# Nanobody substitutions at a carboxypeptidase-related protein's surface

The target is a putative D,D-carboxypeptidase-related protein from Gammaproteobacteria.

Target sequence: MRTPSTIIPPLTELELTGQVQSHVIELPSQPNLIHQQVLAAFQQLQARAKHAGFNLDVVSSFRSFEQQLRIWNNKFNGLRPILDHDSQPLDPTILSEEEKVFAILRWSMLPGASRHHWGTEIDVCDYSALPQGYQLQLIPQEYDEGGYLASFSTWLDKNIADCGFYRPYRQDLGGVSREPWHLSYLPIAVEAQKEYTLALAIDTIRNADIQGKVAILTNIERIYTQYINNVSAPN

Starting nanobody, numbered sequentially along the chain: QLQLVESGGGLVQAGGSLRLSCTASGSSVWMGWFRQGPGKEREFVAYIFVNSGSTYYADSVKGRFTISRDNAKNTLYLQMNSLKSEDTAVYYCAAIEAWYSDEIVWGKGTRVTVSS

The predicted pose of the binder on its target:
Amino acid sequence: MRTPSTIIPPLTELELTGQVQSHVIELPSQPNLIHQQVLAAFQQLQARAKHAGFNLDVVSSFRSFEQQLRIWNNKFNGLRPILDHDSQPLDPTILSEEEKVFAILRWSMLPGASRHHWGTEIDVCDYSALPQGYQLQLIPQEYDEGGYLASFSTWLDKNIADCGFYRPYRQDLGGVSREPWHLSYLPIAVEAQKEYTLALAIDTIRNADIQGKVAILTNIERIYTQYINNVSAPN
Amino acid sequence: QLQLVESGGGLVQAGGSLRLSCTASGSSVWMGWFRQGPGKEREFVAYIFVNSGSTYYADSVKGRFTISRDNAKNTLYLQMNSLKSEDTAVYYCAAIEAWYSDEIVWGKGTRVTVSS
């Protein structure tokens, strides 16, 4: 006799913002973390991919608040590149602070607002489809027609929903750029998205040692609607 | 664990040339050069995207410095020509293993001194 599914409480504010790790567990074969309710579904998807001739490999998954803060501040401070819509570097020294905030948001979410904090988000590839010596760049062209991962990406489109996954950045809706590598476990992520309020976003940014804070807070309602909550509908 | 080792620094006269090297122990998505002059903040010099070979330069070095990479040796170069006294700095190699990485990997630096 199968036991009924346990009702899982919503993520706490600290879990939603990636400030604690109480909701995530380590994958069996690598040091990446995912939400504990996602493991079985992800392993099922991996088995289906293997049967179809693909290796469903994890590129990245859970990201802590501090990890996202470091990415954000390094981009804002010019210590790592900011990429434009075509994945080409831009010169941040000619941008106002507000322009820099939105340039970074094209590819990198604010610390605290990243879906990766929930542990439901997994960036995937098939490393066996890449030529020897090729370094994965994690750019849309690798997954698009003519790219090494094109067949893998087509398989994902047709099969991830059977295991409860979807692509929240399947298309560019005027916010975060298209991320064909990015899978999300819908049953947990949909509840996390409902719980991630504008008030939580404001409080998190106010309390953070984040570069560009004034420009972020001045624009926070636009950022919330256009970037944080602006994701593709499930298939 | 990605590690970066710089070499090639030294003393050079203004108007002279110098070539810096940085050997990487593993793969990365981009590599770059930064520098820190006496009493100053670390500043961007140049970077290269590993797969595309696309390069980008700070305005202060454009036309004088050339960044390049030897794919077979995992070695990054900075050819510095027409050196000026304001180019005096410790030069640091930097890399990121993957775009999702939160850590920039830094080398220990190599000192360049440009004398008049």

All structures and binding changes here are computed predictions, not measurements.

## The target loops around R80 and Q135

What happens when the binder takes S101G and I104N? The mutant is predicted to bind worse, so the starting design stays. G101 keeps the backbone hydrogen bond to target R80, which needs no side chain. I104 rests against target N74 and L79, whereas N104 hydrogen-bonds to the L79 backbone. Lost nonpolar contact or glycine's extra flexibility could be responsible.

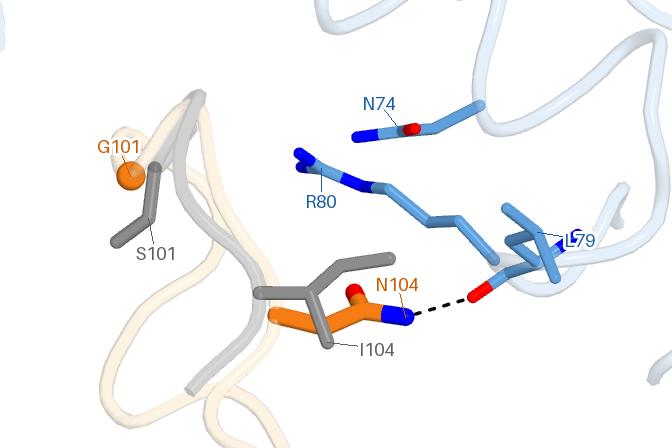
Binder substitutions I104N and S101G beside target N74, L79 and R80, with old side chains gray, new ones orange and target residues blue. Throughout, dashed lines are the polar contacts of just the one model drawn; only those that persist from model to model count as bonds in the text.

How do S28P and N51G fare? Predicted binding is far worse, and both are dropped. S28 only grazes target Q135, and proline makes no lasting contact. N51 hydrogen-bonds to the target's Q135 backbone and lies against Q137, while glycine does neither. Losing that attachment is a plausible cause, although proline may also constrain the binder's loop.

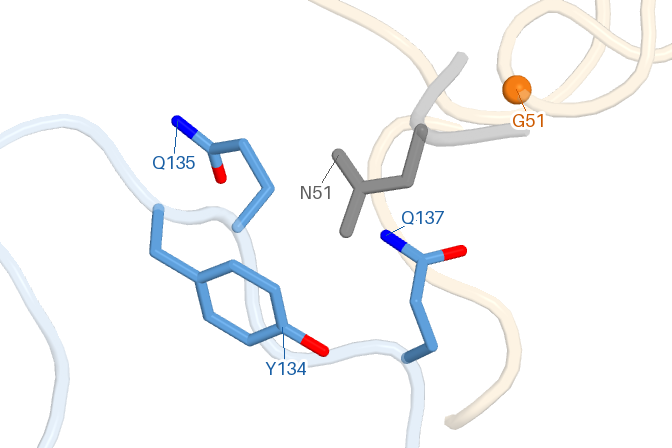
Binder substitution N51G with target Y134, Q135 and Q137.

What if N51G is paired with D102E? This mutant is also predicted to bind far worse and is set aside. Position 51 again loses its contacts. The longer E102 hydrogen-bonds to target Q67 but gives up aspartate's salt bridge with target R70 and its contact with I71. Both large setbacks share N51G, which casts suspicion on it without isolating it.

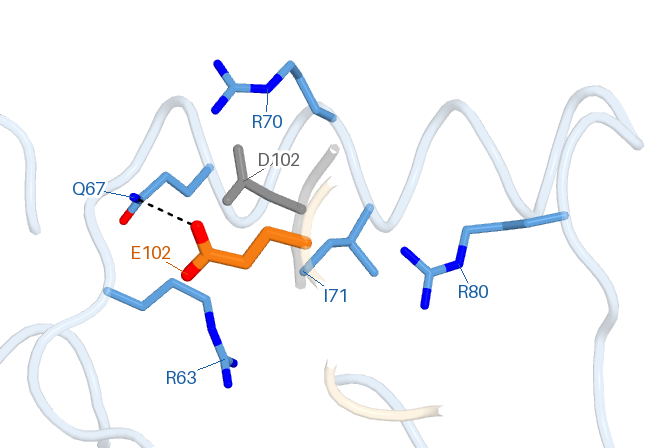
Binder substitution D102E among target R63, Q67, R70, I71 and R80.

What do W30N and E103H do? The model predicts worse binding, so neither stays. W30 lays its broad ring against target R80 and P81, while N30 hydrogen-bonds to target Q137 and, through its backbone, Q135. Histidine, usually uncharged, loses E103's salt bridge with target R70. The new hydrogen bonds apparently do not repay the loss of ring contact and charge pairing.

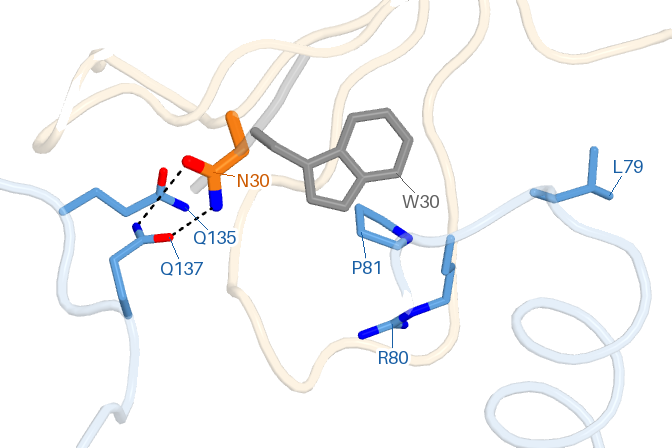
Binder substitution W30N with target L79, R80, P81, Q135 and Q137.

How does the binder respond to V29L and S54L? It is predicted to bind worse, and the start remains the best design so far. L29 touches target Q137 as valine does. L54 reaches target P89, where serine only brushes Q88. Elsewhere, binder W106 loses contact with target L79, and binder E103 sits less snugly against target R70. These losses may outweigh the added nonpolar contact.

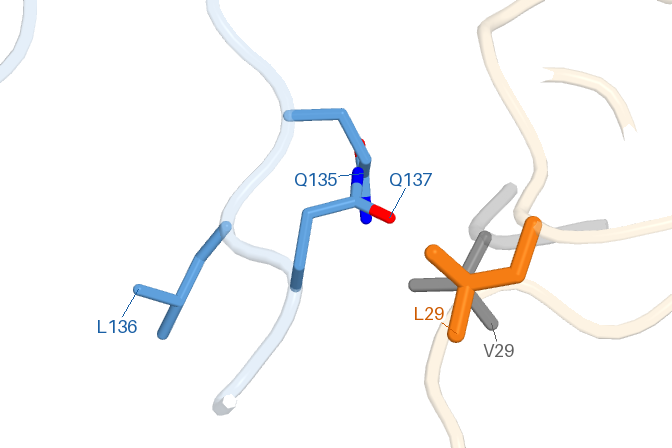
Binder substitution V29L beside target Q135, L136 and Q137.

What about V29A with W30F? This mutant is predicted to bind better and becomes the best design so far. A29 gives up valine's contact with target Q137 and just skims Q135. F30 keeps a ring against target P81 but leaves R80. Binder N51 gains contact with target Q135, while binder E103 loses its salt bridge. Smaller side chains may let their neighbors settle, but the contacts do not clearly explain the gain.

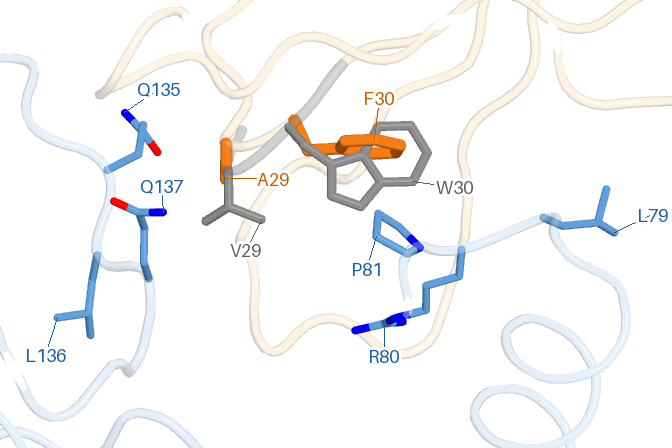
Binder substitutions W30F and V29A with target L79 to P81 and Q135 to Q137.

## The binder's aromatic side chains

What follows from adding S28Y, Y56F and Y100H? Predicted binding is better, and all three are carried forward. Y28, like serine, hardly reaches target Q135. Y56 has no lasting contact at this stage, but F56, lacking the hydroxyl, settles against target P89, L90 and D91.

Y100 touches target V59 and hydrogen-bonds to Y127. The smaller H100 lies against target V59 and S60 and bonds to the V59 backbone. Binder E103 regains its salt bridge with target R70, while binder S27 loses its bond to target Q135. Either F56 or H100 may fit better, but their contributions cannot be separated.

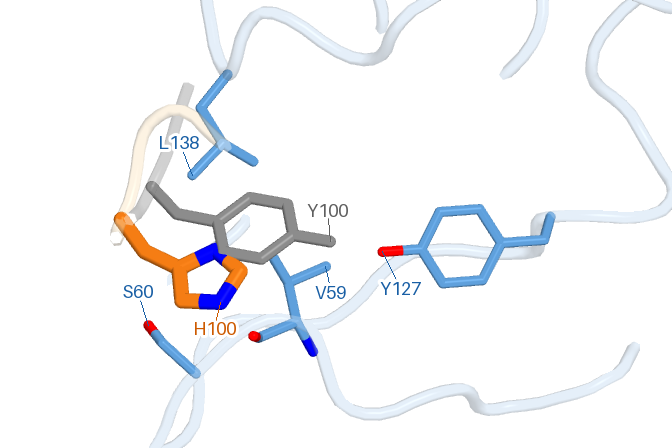
Binder substitution Y100H with target V59, S60, Y127 and L138.

How do Y47G and W99R affect the design? It is predicted to bind far worse, and both are discarded. Beforehand, Y47 leans on target P81 and P89, while W99 contacts target P81 and Q137 and makes a backbone hydrogen bond to R80. The mutant cannot be placed reliably on the target, so its contacts are unknown. Aromatic faces suit proline rings, and removing both probably undermines this patch.

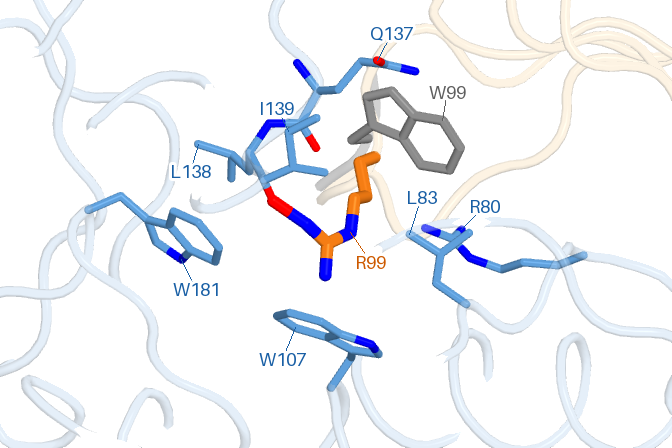
Binder substitution W99R with target residues including R80, L83, W107, Q137 and W181.

## The binder's CDR3 loop

What is the effect of A98S, S101D and I104S? Predicted binding is about the same, and they are not adopted. Serine's hydroxyl gives position 98 a way to hydrogen-bond, and S98 engages the target's L136 backbone. D101 keeps the backbone bond to target R80, while S104 gives up isoleucine's contacts with target N74 and L79. Binder F44, Y47 and F49 gain contacts with target prolines, but binder N51 lets go of target Y134 and Q135. Gains and losses may cancel.

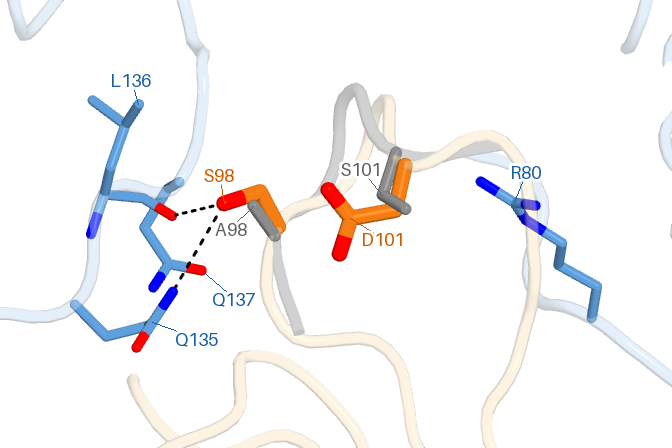
Binder substitutions A98S and S101D near target R80, Q135, L136 and Q137, with the old binder laid onto the new pose.

And if S101D comes with I96A? The prediction is far worse binding, so the pair is dropped. I96 lies against target R80, which alanine scarcely reaches. The binder shifts, and D101 trades its backbone bond to R80 for a salt bridge with target R63, close to the target's negative D123. Binder D102 loses its salt bridge with target R70. Both lost support at R80 and charge repulsion could contribute.

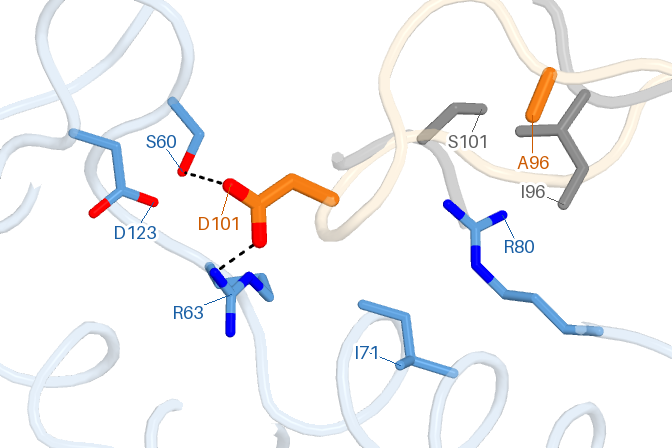
Binder substitutions S101D and I96A with target S60, R63, I71, R80 and D123.

Where do F30W, I96A and E97R lead? This mutant is predicted to bind far worse and is not kept. W30 touches target R80 as well as P81, but A96 again falls away from R80. R97 only grazes target L136, much as glutamate grazes Q135. Binder S101 and N51 lose hydrogen bonds to target R80 and Q137, respectively. The recurrence of I96A suggests that isoleucine's bulk matters, although it is never changed alone.

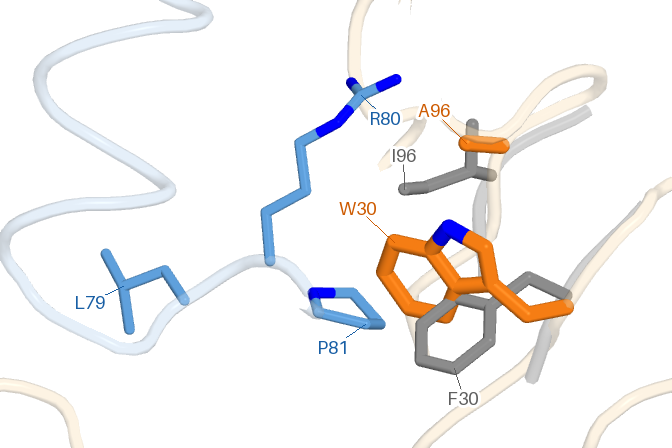
Binder substitutions F30W and I96A beside target L79, R80 and P81.

What does E97R do alongside I104S? The mutant is predicted to bind better and becomes the best design so far. The long arginine hydrogen-bonds to the target's V59 backbone, while S104 releases target N74 and L79. The binder shifts: its A29 meets target Q137, its A98 meets target L138, and its W99 pairs backbone to backbone with target Q137. Binder F56 leaves target L90 and D91, and binder D59 is no longer near the like-charged D91.

Each substitution has already appeared in a mutant that brings no gain, so the benefit seems to depend on the combination and the new pose.

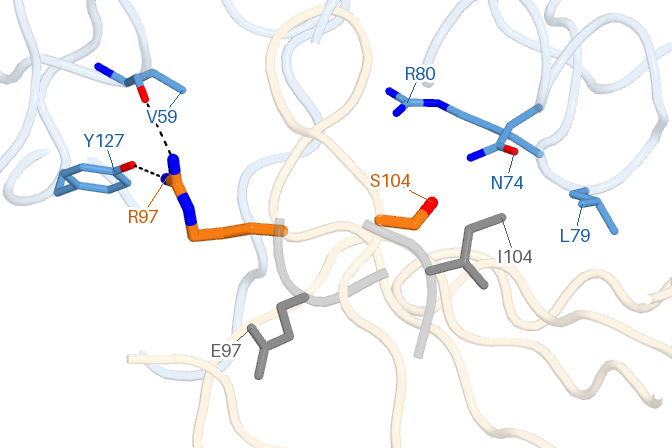
Binder substitutions I104S and E97R with target V59, N74, L79, R80 and Y127.

## Around target Q137, R63 and the R70 helix

What happens when A29V and F30W restore the starting residues? Predicted binding is essentially unchanged, so A29 and F30 stay. Either pair contacts target Q137 and P81. Binder R97 gains a backbone bond to target Q135, while binder Y47, N51 and A98 lose some contact. The earlier advantage of the smaller pair appears to depend on the surrounding design.

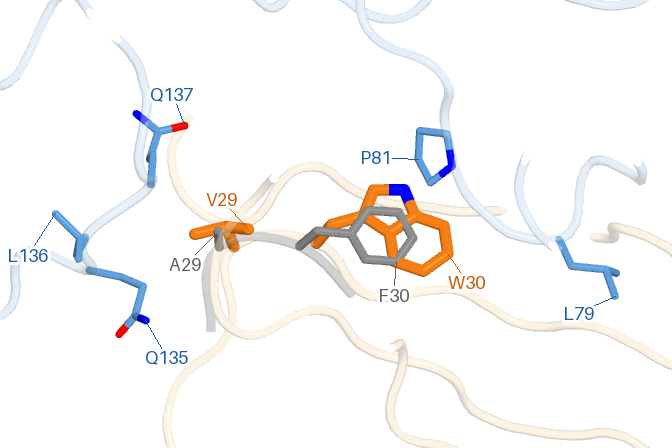
Binder substitutions A29V and F30W with target L79, P81, Q135, L136 and Q137.

How does a mutant with S52T and E103D compare? It is predicted to bind worse and is set aside. Neither residue at position 52 holds a contact with the target. E103 now hydrogen-bonds to target Q67, rests against Q67 and I71, and forms a salt bridge with R70. Aspartate, one carbon shorter, engages only R70, suggesting that this helix rewards reach as well as charge.

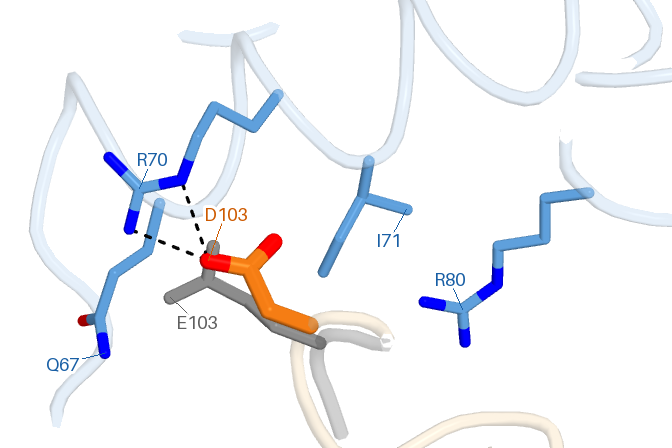
Binder substitution E103D beside target Q67, R70, I71 and R80.

What if S101D joins A29V and F30W? Predicted binding is worse, and none is kept. V29 and W30 still touch target Q137 and P81, and because that pair alone is neutral, the decline points to S101D. Aspartate retains serine's backbone bond, now to target R63, and adds a salt bridge there. The contacts alone do not explain the loss. Stripping water from a carboxylate may cost more than the bridge returns in this pose, whereas D101 is tolerated in an earlier mutant where it bonds to target R80.

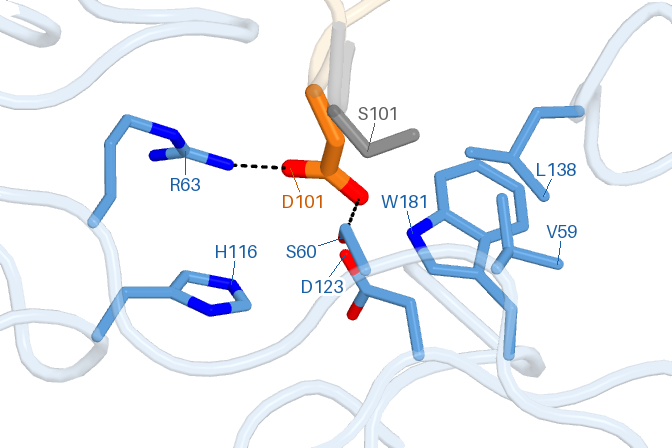
Binder substitution S101D with target residues including S60, R63, H116, D123 and W181.

What comes of N51S with E103D? The mutant is predicted to bind worse, so neither is adopted. S51 still touches target Q137 but loses asparagine's contact with Y134 and its hydrogen bond to the Q135 backbone. D103 keeps the salt bridge with target R70 and again leaves Q67 and I71. Both side chains may simply be too short, though their effects are not separated.

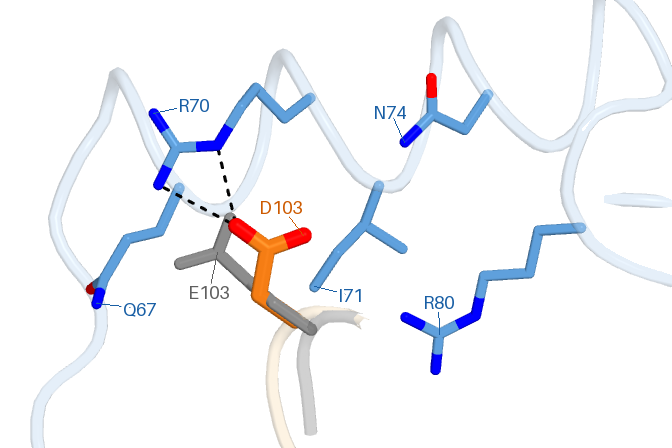
Binder substitution E103D with target Q67, R70, I71, N74 and R80.

## The whole interface

The best design overall carries S28Y, V29A, W30F, Y56F, E97R, Y100H and I104S. It is predicted to bind far better than the start, with a confidently modelled interface.

Final sequence: QLQLVESGGGLVQAGGSLRLSCTASGSYAFMGWFRQGPGKEREFVAYIFVNSGSTFYADSVKGRFTISRDNAKNTLYLQMNSLKSEDTAVYYCAAIRAWHSDESVWGKGTRVTVSS

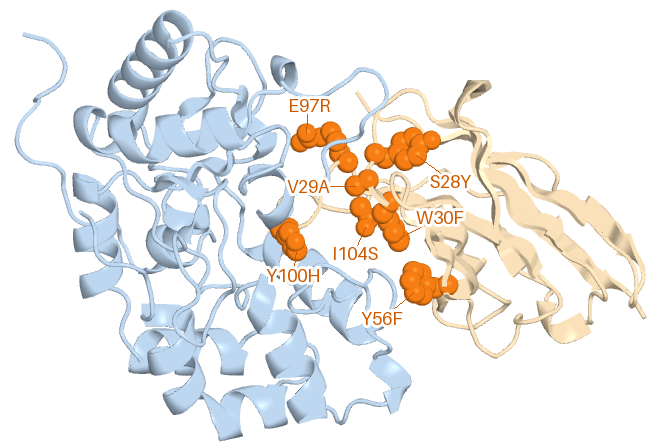
The final complex, with the target pale blue, the binder pale orange and side chains that differ from the start as orange spheres.

The predictions favor an aromatic surface over the target's P81 and P89, supplied by binder F30, Y47, F49, F56 and W99. Tryptophan also serves at position 30 when paired with V29. Nearby, they favor a bulky nonpolar residue, binder I96, against target R80.

At the polar contacts, they favor side chains with enough reach: binder N51 for the target's Q135 backbone, and binder E103 for target Q67, R70 and I71. Binder R97, together with a small S104, is favored in a pose where it reaches the target's V59 backbone and binder H100 nestles against target L83, W107 and W181. In that pose, neutral serine is preferred to aspartate at binder position 101.

The predictions argue against shortening binder residues 51, 96 or 103, or removing the rings at 30, 47 and 99. Most of these preferences are inferred from substitutions made together, and an added hydrogen bond or salt bridge is not enough reason to expect better binding.